# Exploring a nanobody interface with a Vibrio OmpA family protein

The target is an OmpA family protein from Vibrio, possibly a single domain of it: MQDEKIEKVEATNATESCTFDKNSMSLVLHYDTNEHYLTNVHKQAISKYLELVNEDKRILVEGHTDDVGSQAYNKSLSLRRASTASKYLKKDLGLGNRIVEKAFGESAPICKVNENKLSGCNRRVVLTIE

The starting binder is a nanobody (VHH): QVQLVETGGGSVQAGDSLTLSCAASERTSSFYMMGWYRQVPGKEREPVAALLIRRRIINYADSVEGRFTISRDNAKNTMYLRMSSLKPEDTAVYYCAALRVRDGEDPERYWGQGTQVTVSS

Predicted starting complex, target first:
Amino acid sequence: MQDEKIEKVEATNATESCTFDKNSMSLVLHYDTNEHYLTNVHKQAISKYLELVNEDKRILVEGHTDDVGSQAYNKSLSLRRASTASKYLKKDLGLGNRIVEKAFGESAPICKVNENKLSGCNRRVVLTIE
Amino acid sequence: QVQLVETGGGSVQAGDSLTLSCAASERTSSFYMMGWYRQVPGKEREPVAALLIRRRIINYADSVEGRFTISRDNAKNTMYLRMSSLKPEDTAVYYCAALRVRDGEDPERYWGQGTQVTVSS
């Protein structure tokens, strides 16, 4: 039987601003170049994704960038991405004590340019319930 | 169109208890999240207690955990905040809040007007 909650959160291909990774059970929020603020589409996806959380789980928030620009710039950008997402969870949803935030800059790519033609696949925040 | 009305605020002494009520103009089960926030003049509103309705997840600010309890009565469309062992630093305007999330729509947040709680030493 189909799980309607999961399918509503999962975005279709690379033109969507959100995707769900079924292997890690993670929500991936995609960003345009140099952007770090959450969109309303991101917020809606977060709301659906958190229906998977239970009372004892933490939420890991990871910021990531593509490899364009300096390492220092990308570390800072990934921190801004993780921080704005974490602030929403902490302030708007009141989940402050559950949030673990990390920033990776460009150091943890999931897509290679030659193997993935999707622009911006590495520009992301990843939410994982653990 | 959604209305949230807080009641139960007032002046009490340190160590006393108060219960705040938030009456909603529609079923509380229609919201994704409900919660209590408080604001001291000159500071941002801060979350005090949050309830994610469908999963029944409750989260408290560290400063109130163990002293405050959030609950709701679905039949009355009302959320409560039972505050015990009150301290002068709990003095603030308390706001009820709700967040609605529907497919295909932007998330929408609603606020009540606020109710003053004053705790004297």

The site is mostly helical and centres on two stretches of the target, N40 to E55 and Y88 to R98. The binder's CDR3 loop lies by target N40, Q44 and K48, CDR1 meets S47 and L93, and CDR2 reaches E51 and the region around G94. The binder's framework also joins in, near target K91 and D92. Numbering runs sequentially along each chain, without an antibody scheme.

All structures and binding effects here are computational predictions, with no experimental measurements behind them. Each mutant is built on the running best and compared with it, beginning with the starting binder.

## 1. D103F

Q: What does D103F do in CDR3?

A: Computed binding goes down, and the swap is dropped. Binder D103 forms a salt bridge with target K48. With phenylalanine there, the complex cannot be modelled reliably, so the new contacts are unknown. A bulky, oily ring may be a poor match for this polar spot.

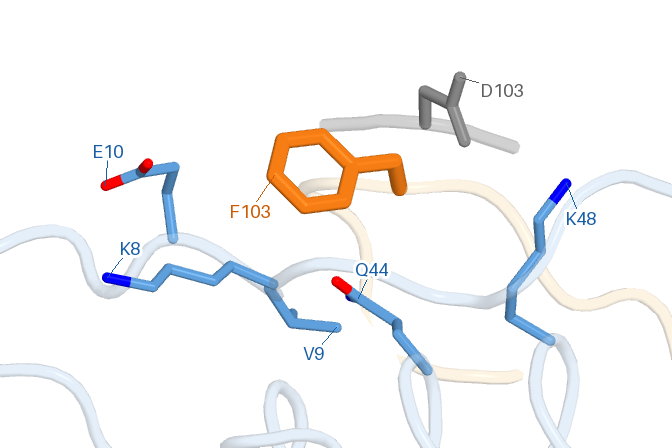
D103F near target K8, V9, E10, Q44 and K48, with the old side chain gray, the new one orange and the target's residues blue. These views use one predicted model apiece and draw its polar contacts as dashes; the text follows the consensus of the predictions, so the two can differ.

## 2. R56K

Q: How does R56K fare in CDR2?

A: The modelled interaction is about the same, so R56 stays. Neither arginine nor lysine holds a lasting contact with the target, and both are positive. Neighbouring binder R55 gains a hydrogen bond to target N54, with no evident benefit.

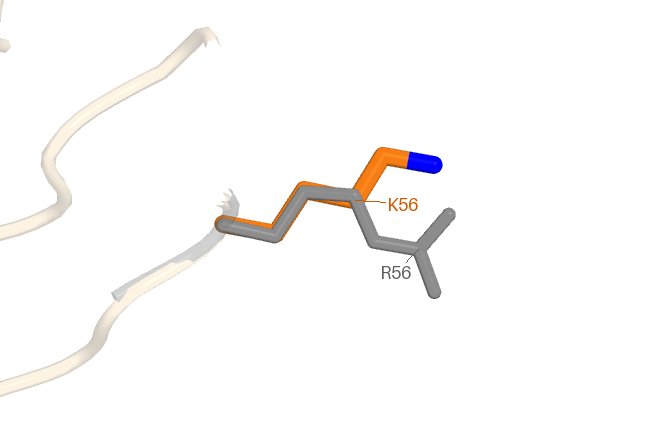
R56K, with no target residue near enough to draw.

## 3. P107V

Q: What happens with P107V in CDR3?

A: The modelled interaction gets much stronger, and this becomes the running best. Proline only grazes target K43 and Q44, whereas valine rests against K43 and makes a backbone hydrogen bond to target N40. Proline has no backbone NH and restricts a loop's shape, so replacing it may let CDR3 settle against the helix.

Other contacts shift too. Binder E105 gains a backbone hydrogen bond to target N40, and binder Y32 now meets target L93. Binder D106 loses its hydrogen bond to N40, and binder N59 no longer packs against target G94.

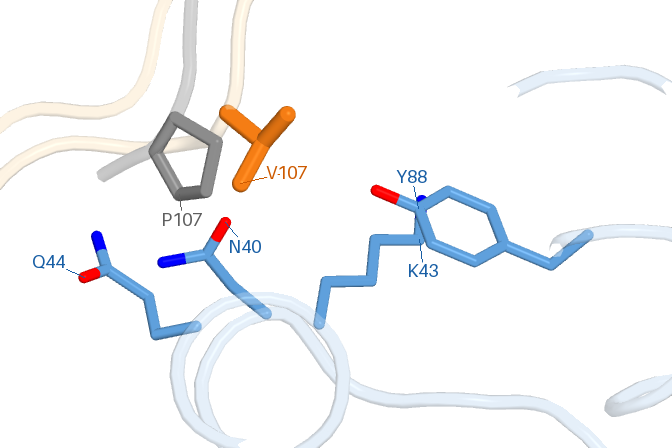
P107V beside target N40, K43, Q44 and Y88.

## 4. I57Y

Q: With V107 in place, what is the effect of I57Y in CDR2?

A: Computed binding goes down, so I57 is kept. Isoleucine sits against target V53. Tyrosine instead lies on target L95 and R98 and hydrogen-bonds to R98, while binder D106 and V107 add contacts with target N40 and Q44. The contact at V53 may be worth more than these additions.

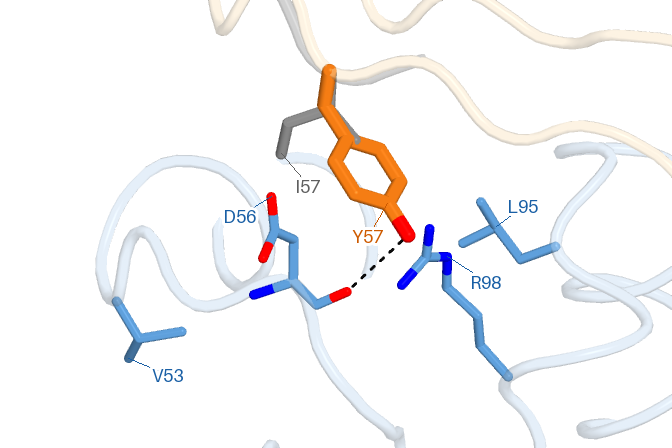
I57Y with target V53, D56, L95 and R98.

## 5. R102N

Q: What comes of R102N in CDR3?

A: The modelled interaction gets weaker, and R102 remains. Both residues hydrogen-bond to target Q44 through their backbone, so the contacts do not explain the result. An effect on charge or loop shape is possible.

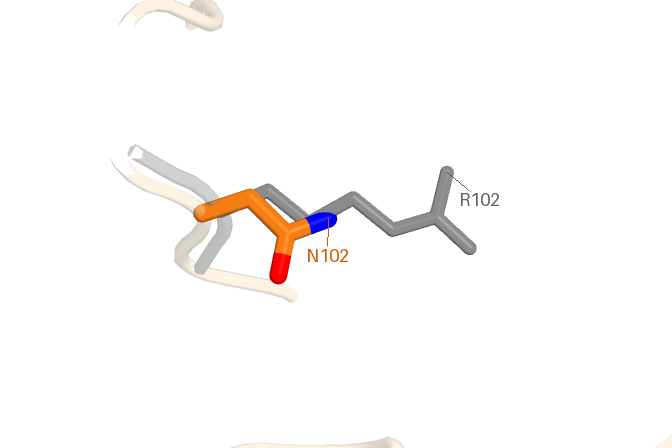
R102N, with no target residue within drawing distance.

## 6. L52T

Q: How does the design respond to L52T in CDR2?

A: Computed binding goes down sharply, and the swap is discarded. Binder L52 leans on target L95, a pairing of two hydrophobic side chains. The mutant yields no trustworthy binding geometry, so any explanation is tentative, but threonine may be too small and polar to support this patch or the loop around it.

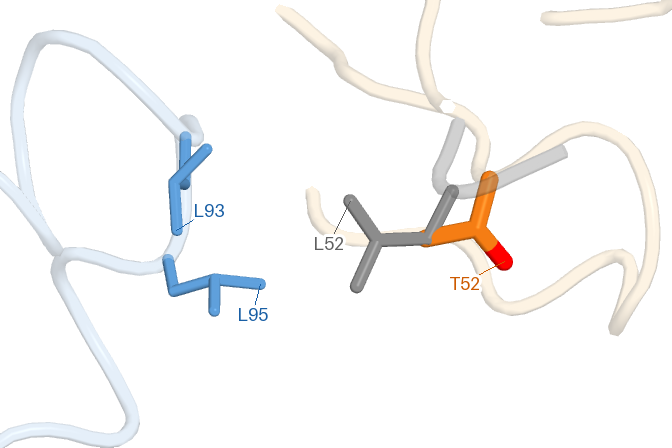
L52T, laid onto the earlier design's pose, with target L93 and L95.

## 7. Y32F

Q: What does removing a hydroxyl with Y32F do in CDR1?

A: Computed binding goes up, and F32 joins V107 in the running best. Tyrosine contacts target S47 and L93 and hydrogen-bonds to the S47 backbone. Phenylalanine gives up that bond, keeps both packing contacts and adds target L50. A purely hydrophobic ring probably suits the two leucines better.

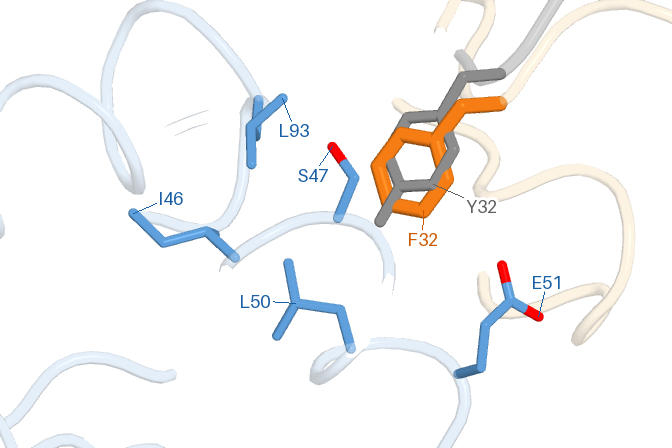
Y32F among target I46, S47, L50, E51 and L93.

## 8. D106P

Q: Where does D106P in CDR3 leave the design?

A: Computed binding holds level, and D106 stays. In the running best, this aspartate touches target N40 and once again hydrogen-bonds to it. Proline only brushes N40, which suggests that the aspartate's bond contributes little.

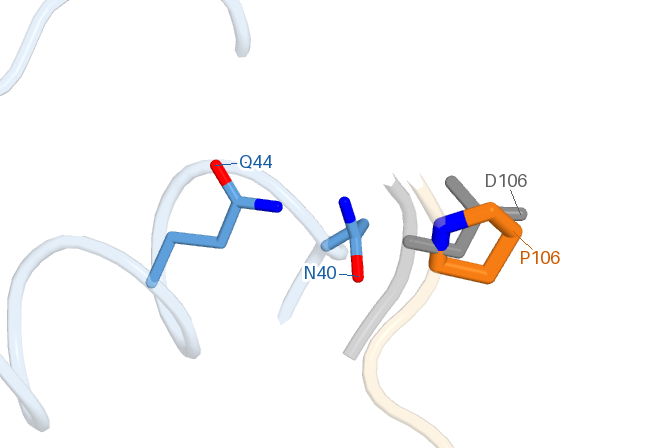
D106P next to target N40 and Q44.

## 9. L99Y

Q: What follows from L99Y in CDR3?

A: The modelled interaction hardly changes, so the swap is not kept. Leucine makes only glancing contact with target Y88 and L93. Tyrosine presses against target D92 and L93 and hydrogen-bonds to the D92 backbone. Binder R109 also gains a salt bridge to D92, and binder V101 meets target Q44.

However, binder F32 loses target L50, and binder Y37 and D62 lose hydrogen bonds to the target's K91 backbone and N97, respectively. The gains and losses plausibly cancel.

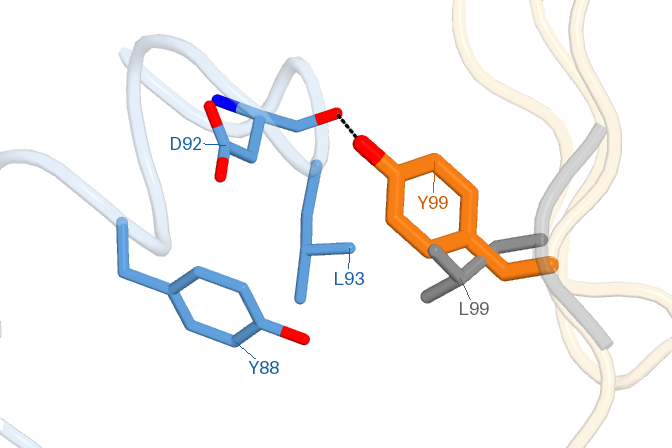
L99Y facing target Y88, D92 and L93.

## 10. R55N

Q: How does R55N play out in CDR2?

A: The modelled interaction gets stronger, and N55 is carried forward with F32 and V107. Arginine lies against target E51 and hydrogen-bonds to the backbone of E51 and V53. Asparagine loses the packing but keeps those bonds and adds the backbone of target L50. Its short amide can both donate and accept hydrogen bonds, which seems to suit the backbone exposed where this helix ends.

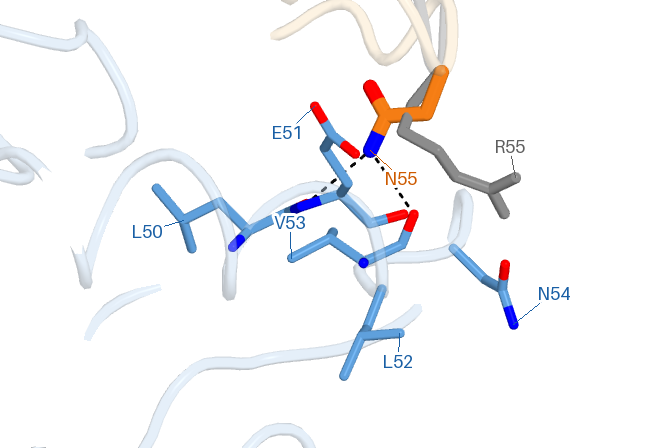
R55N alongside target L50, E51, L52, V53 and N54.

## 11. I57A

Q: What is the result of I57A in CDR2?

A: Computed binding goes down, leaving the running best unchanged. Isoleucine now lies along target V53, N54 and E55, while alanine scarcely reaches target V53 and R98. Taken with I57Y, this suggests that the position needs a side chain that fits the V53 loop: alanine falls short and tyrosine points elsewhere.

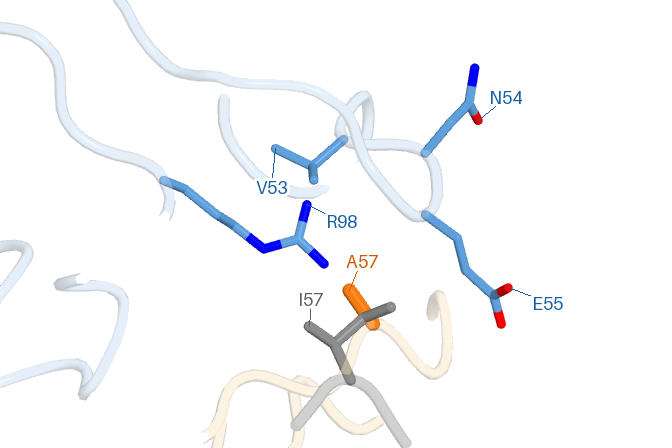
I57A with target V53, N54, E55 and R98.

## 12. N59I

Q: What happens when CDR2 carries N59I?

A: The modelled interaction gets far weaker, so N59 is retained. Both side chains sit against target L95 and R98, but only asparagine hydrogen-bonds to R98 and to the backbone of target G94. Isoleucine is similar in size and has no polar group, making the lost bonds the likely cause.

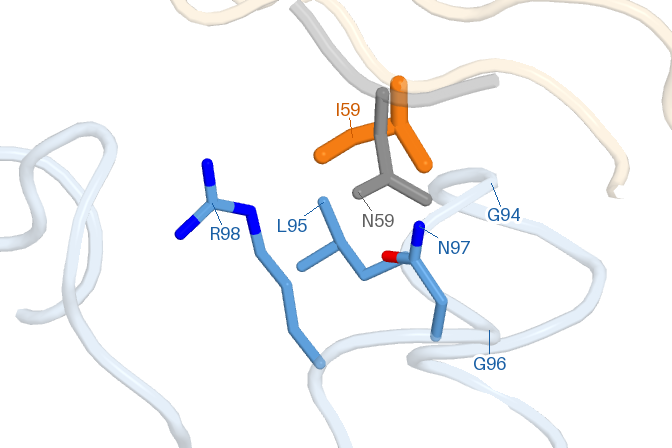
N59I by target G94, L95, G96, N97 and R98.

## 13. E105Y

Q: How does E105Y fare in CDR3?

A: Computed binding is essentially unchanged, and E105 stays. Either residue hydrogen-bonds to target N40 and Q44 through its own backbone, which probably explains why such a different side chain is tolerated.

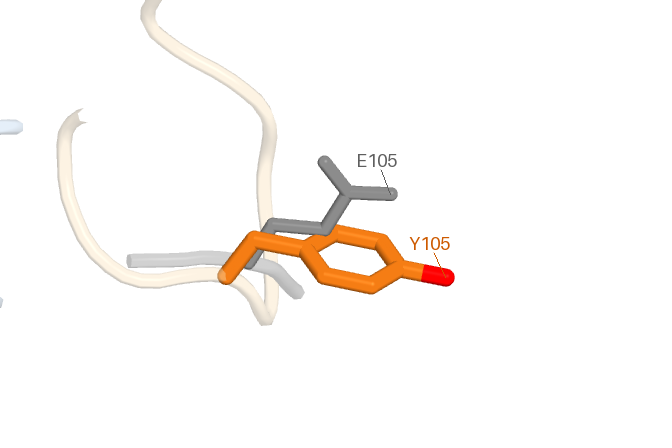
E105Y, with no target residue close enough to show.

## 14. L99R

Q: What does adding a charge with L99R do in CDR3?

A: The modelled interaction stays about level, and L99 remains. Where leucine skims target Y88 and L93, arginine hydrogen-bonds to the backbone of target D92. Binder N55 gains packing against target E51, and binder D106 a salt bridge to target K43.

Meanwhile, binder F32 and V101 lose their packing with target L50 and S47, and binder E105 loses its backbone bond to target N40. As with tyrosine, reaching D92 appears to cost contacts elsewhere.

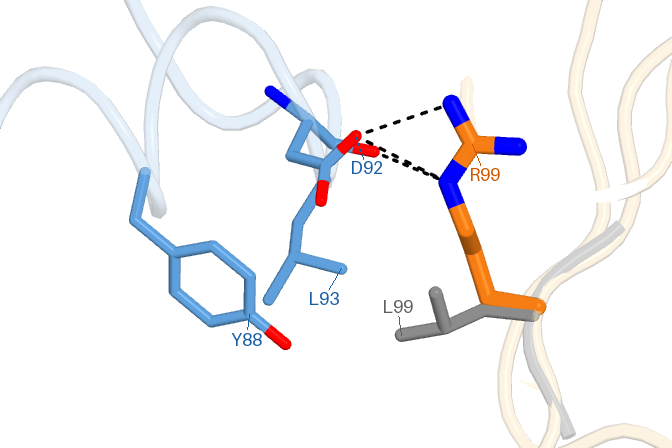
L99R near target Y88, D92 and L93.

## 15. D103S

Q: What is the effect of D103S in CDR3?

A: Computed binding barely moves, and D103 is kept. The salt bridge to target K48 disappears, serine just grazes target Q44, and binder P47 gains contact with target K91. The bridge therefore looks dispensable, and the earlier drop with D103F more likely reflects the ring than the missing charge.

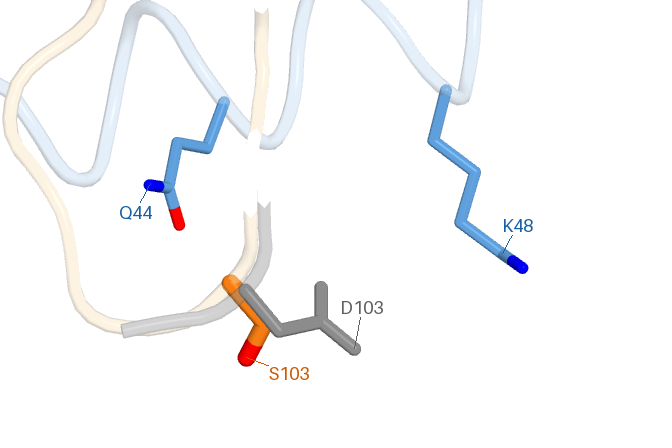
D103S with target Q44 and K48.

## 16. L52F

Q: What comes of L52F in CDR2?

A: The modelled interaction is much the same, so the swap is not adopted. In the running best, binder L52 now makes only faint contact with target L50. Phenylalanine settles against target L93 and L95, but binder F32 loses L93, binder A50 loses target G94, and binder Y37 loses its bond to the target's K91 backbone. Unlike threonine, a large hydrophobic residue is tolerated, apparently at its neighbours' expense.

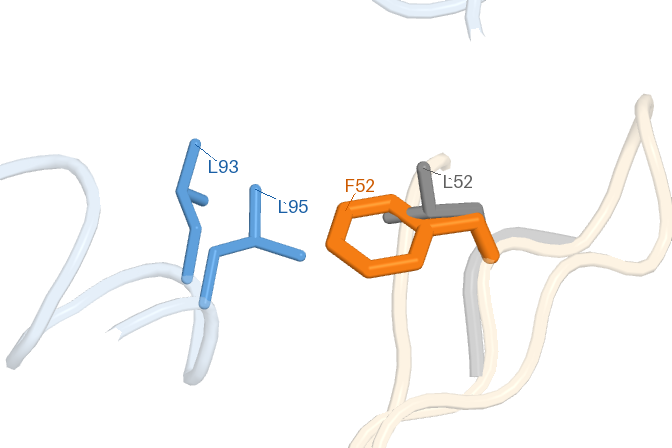
L52F, with the old binder laid onto the new pose, beside target L93 and L95.

## The resulting design

The overall best is Y32F + R55N + P107V. Its interface is confidently predicted, and its modelled interaction is far stronger than that of the starting binder.

Its sequence is: QVQLVETGGGSVQAGDSLTLSCAASERTSSFFMMGWYRQVPGKEREPVAALLIRNRIINYADSVEGRFTISRDNAKNTMYLRMSSLKPEDTAVYYCAALRVRDGEDVERYWGQGTQVTVSS

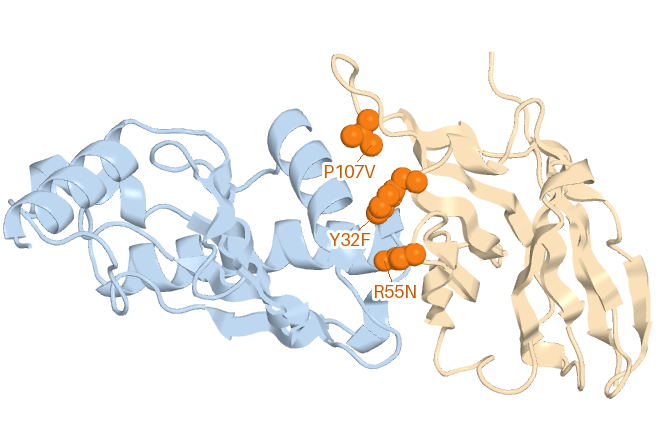
The whole final complex, with the target pale blue, the binder pale orange and the side chains that differ from the start as orange spheres.

## What this target wants from a binder

Along the target helix from N40 to K48, the predictions favor a CDR3 that binds through its backbone, with binder positions 102, 105 and 107 hydrogen-bonding to target N40 or Q44. Valine is much preferred to proline at 107, and arginine to asparagine at 102, though the latter is unexplained. The binder tolerates S103, Y105 and P106, but a bulky ring at 103 is best avoided.

Around target L50, L93 and L95, the predictions favor hydrophobic side chains: phenylalanine at binder 32, and leucine or phenylalanine rather than threonine at binder 52. Binder M33, Y37, P47 and A50 also contact the target's K91 to G94 stretch, but their preferences are untested. Tyrosine or arginine at binder 99 merely trades one set of contacts for another.

Where the target exposes its backbone, the predictions favor short amides, with binder N55 at target L50, E51 and V53, and binder N59 at target G94 and R98. Between them, isoleucine at binder 57 fits the target's V53 loop better than alanine or tyrosine. The steepest predicted losses come from N59I and L52T, so keep a hydrogen-bonding side chain at binder 59 and a sizeable hydrophobic one at binder 52.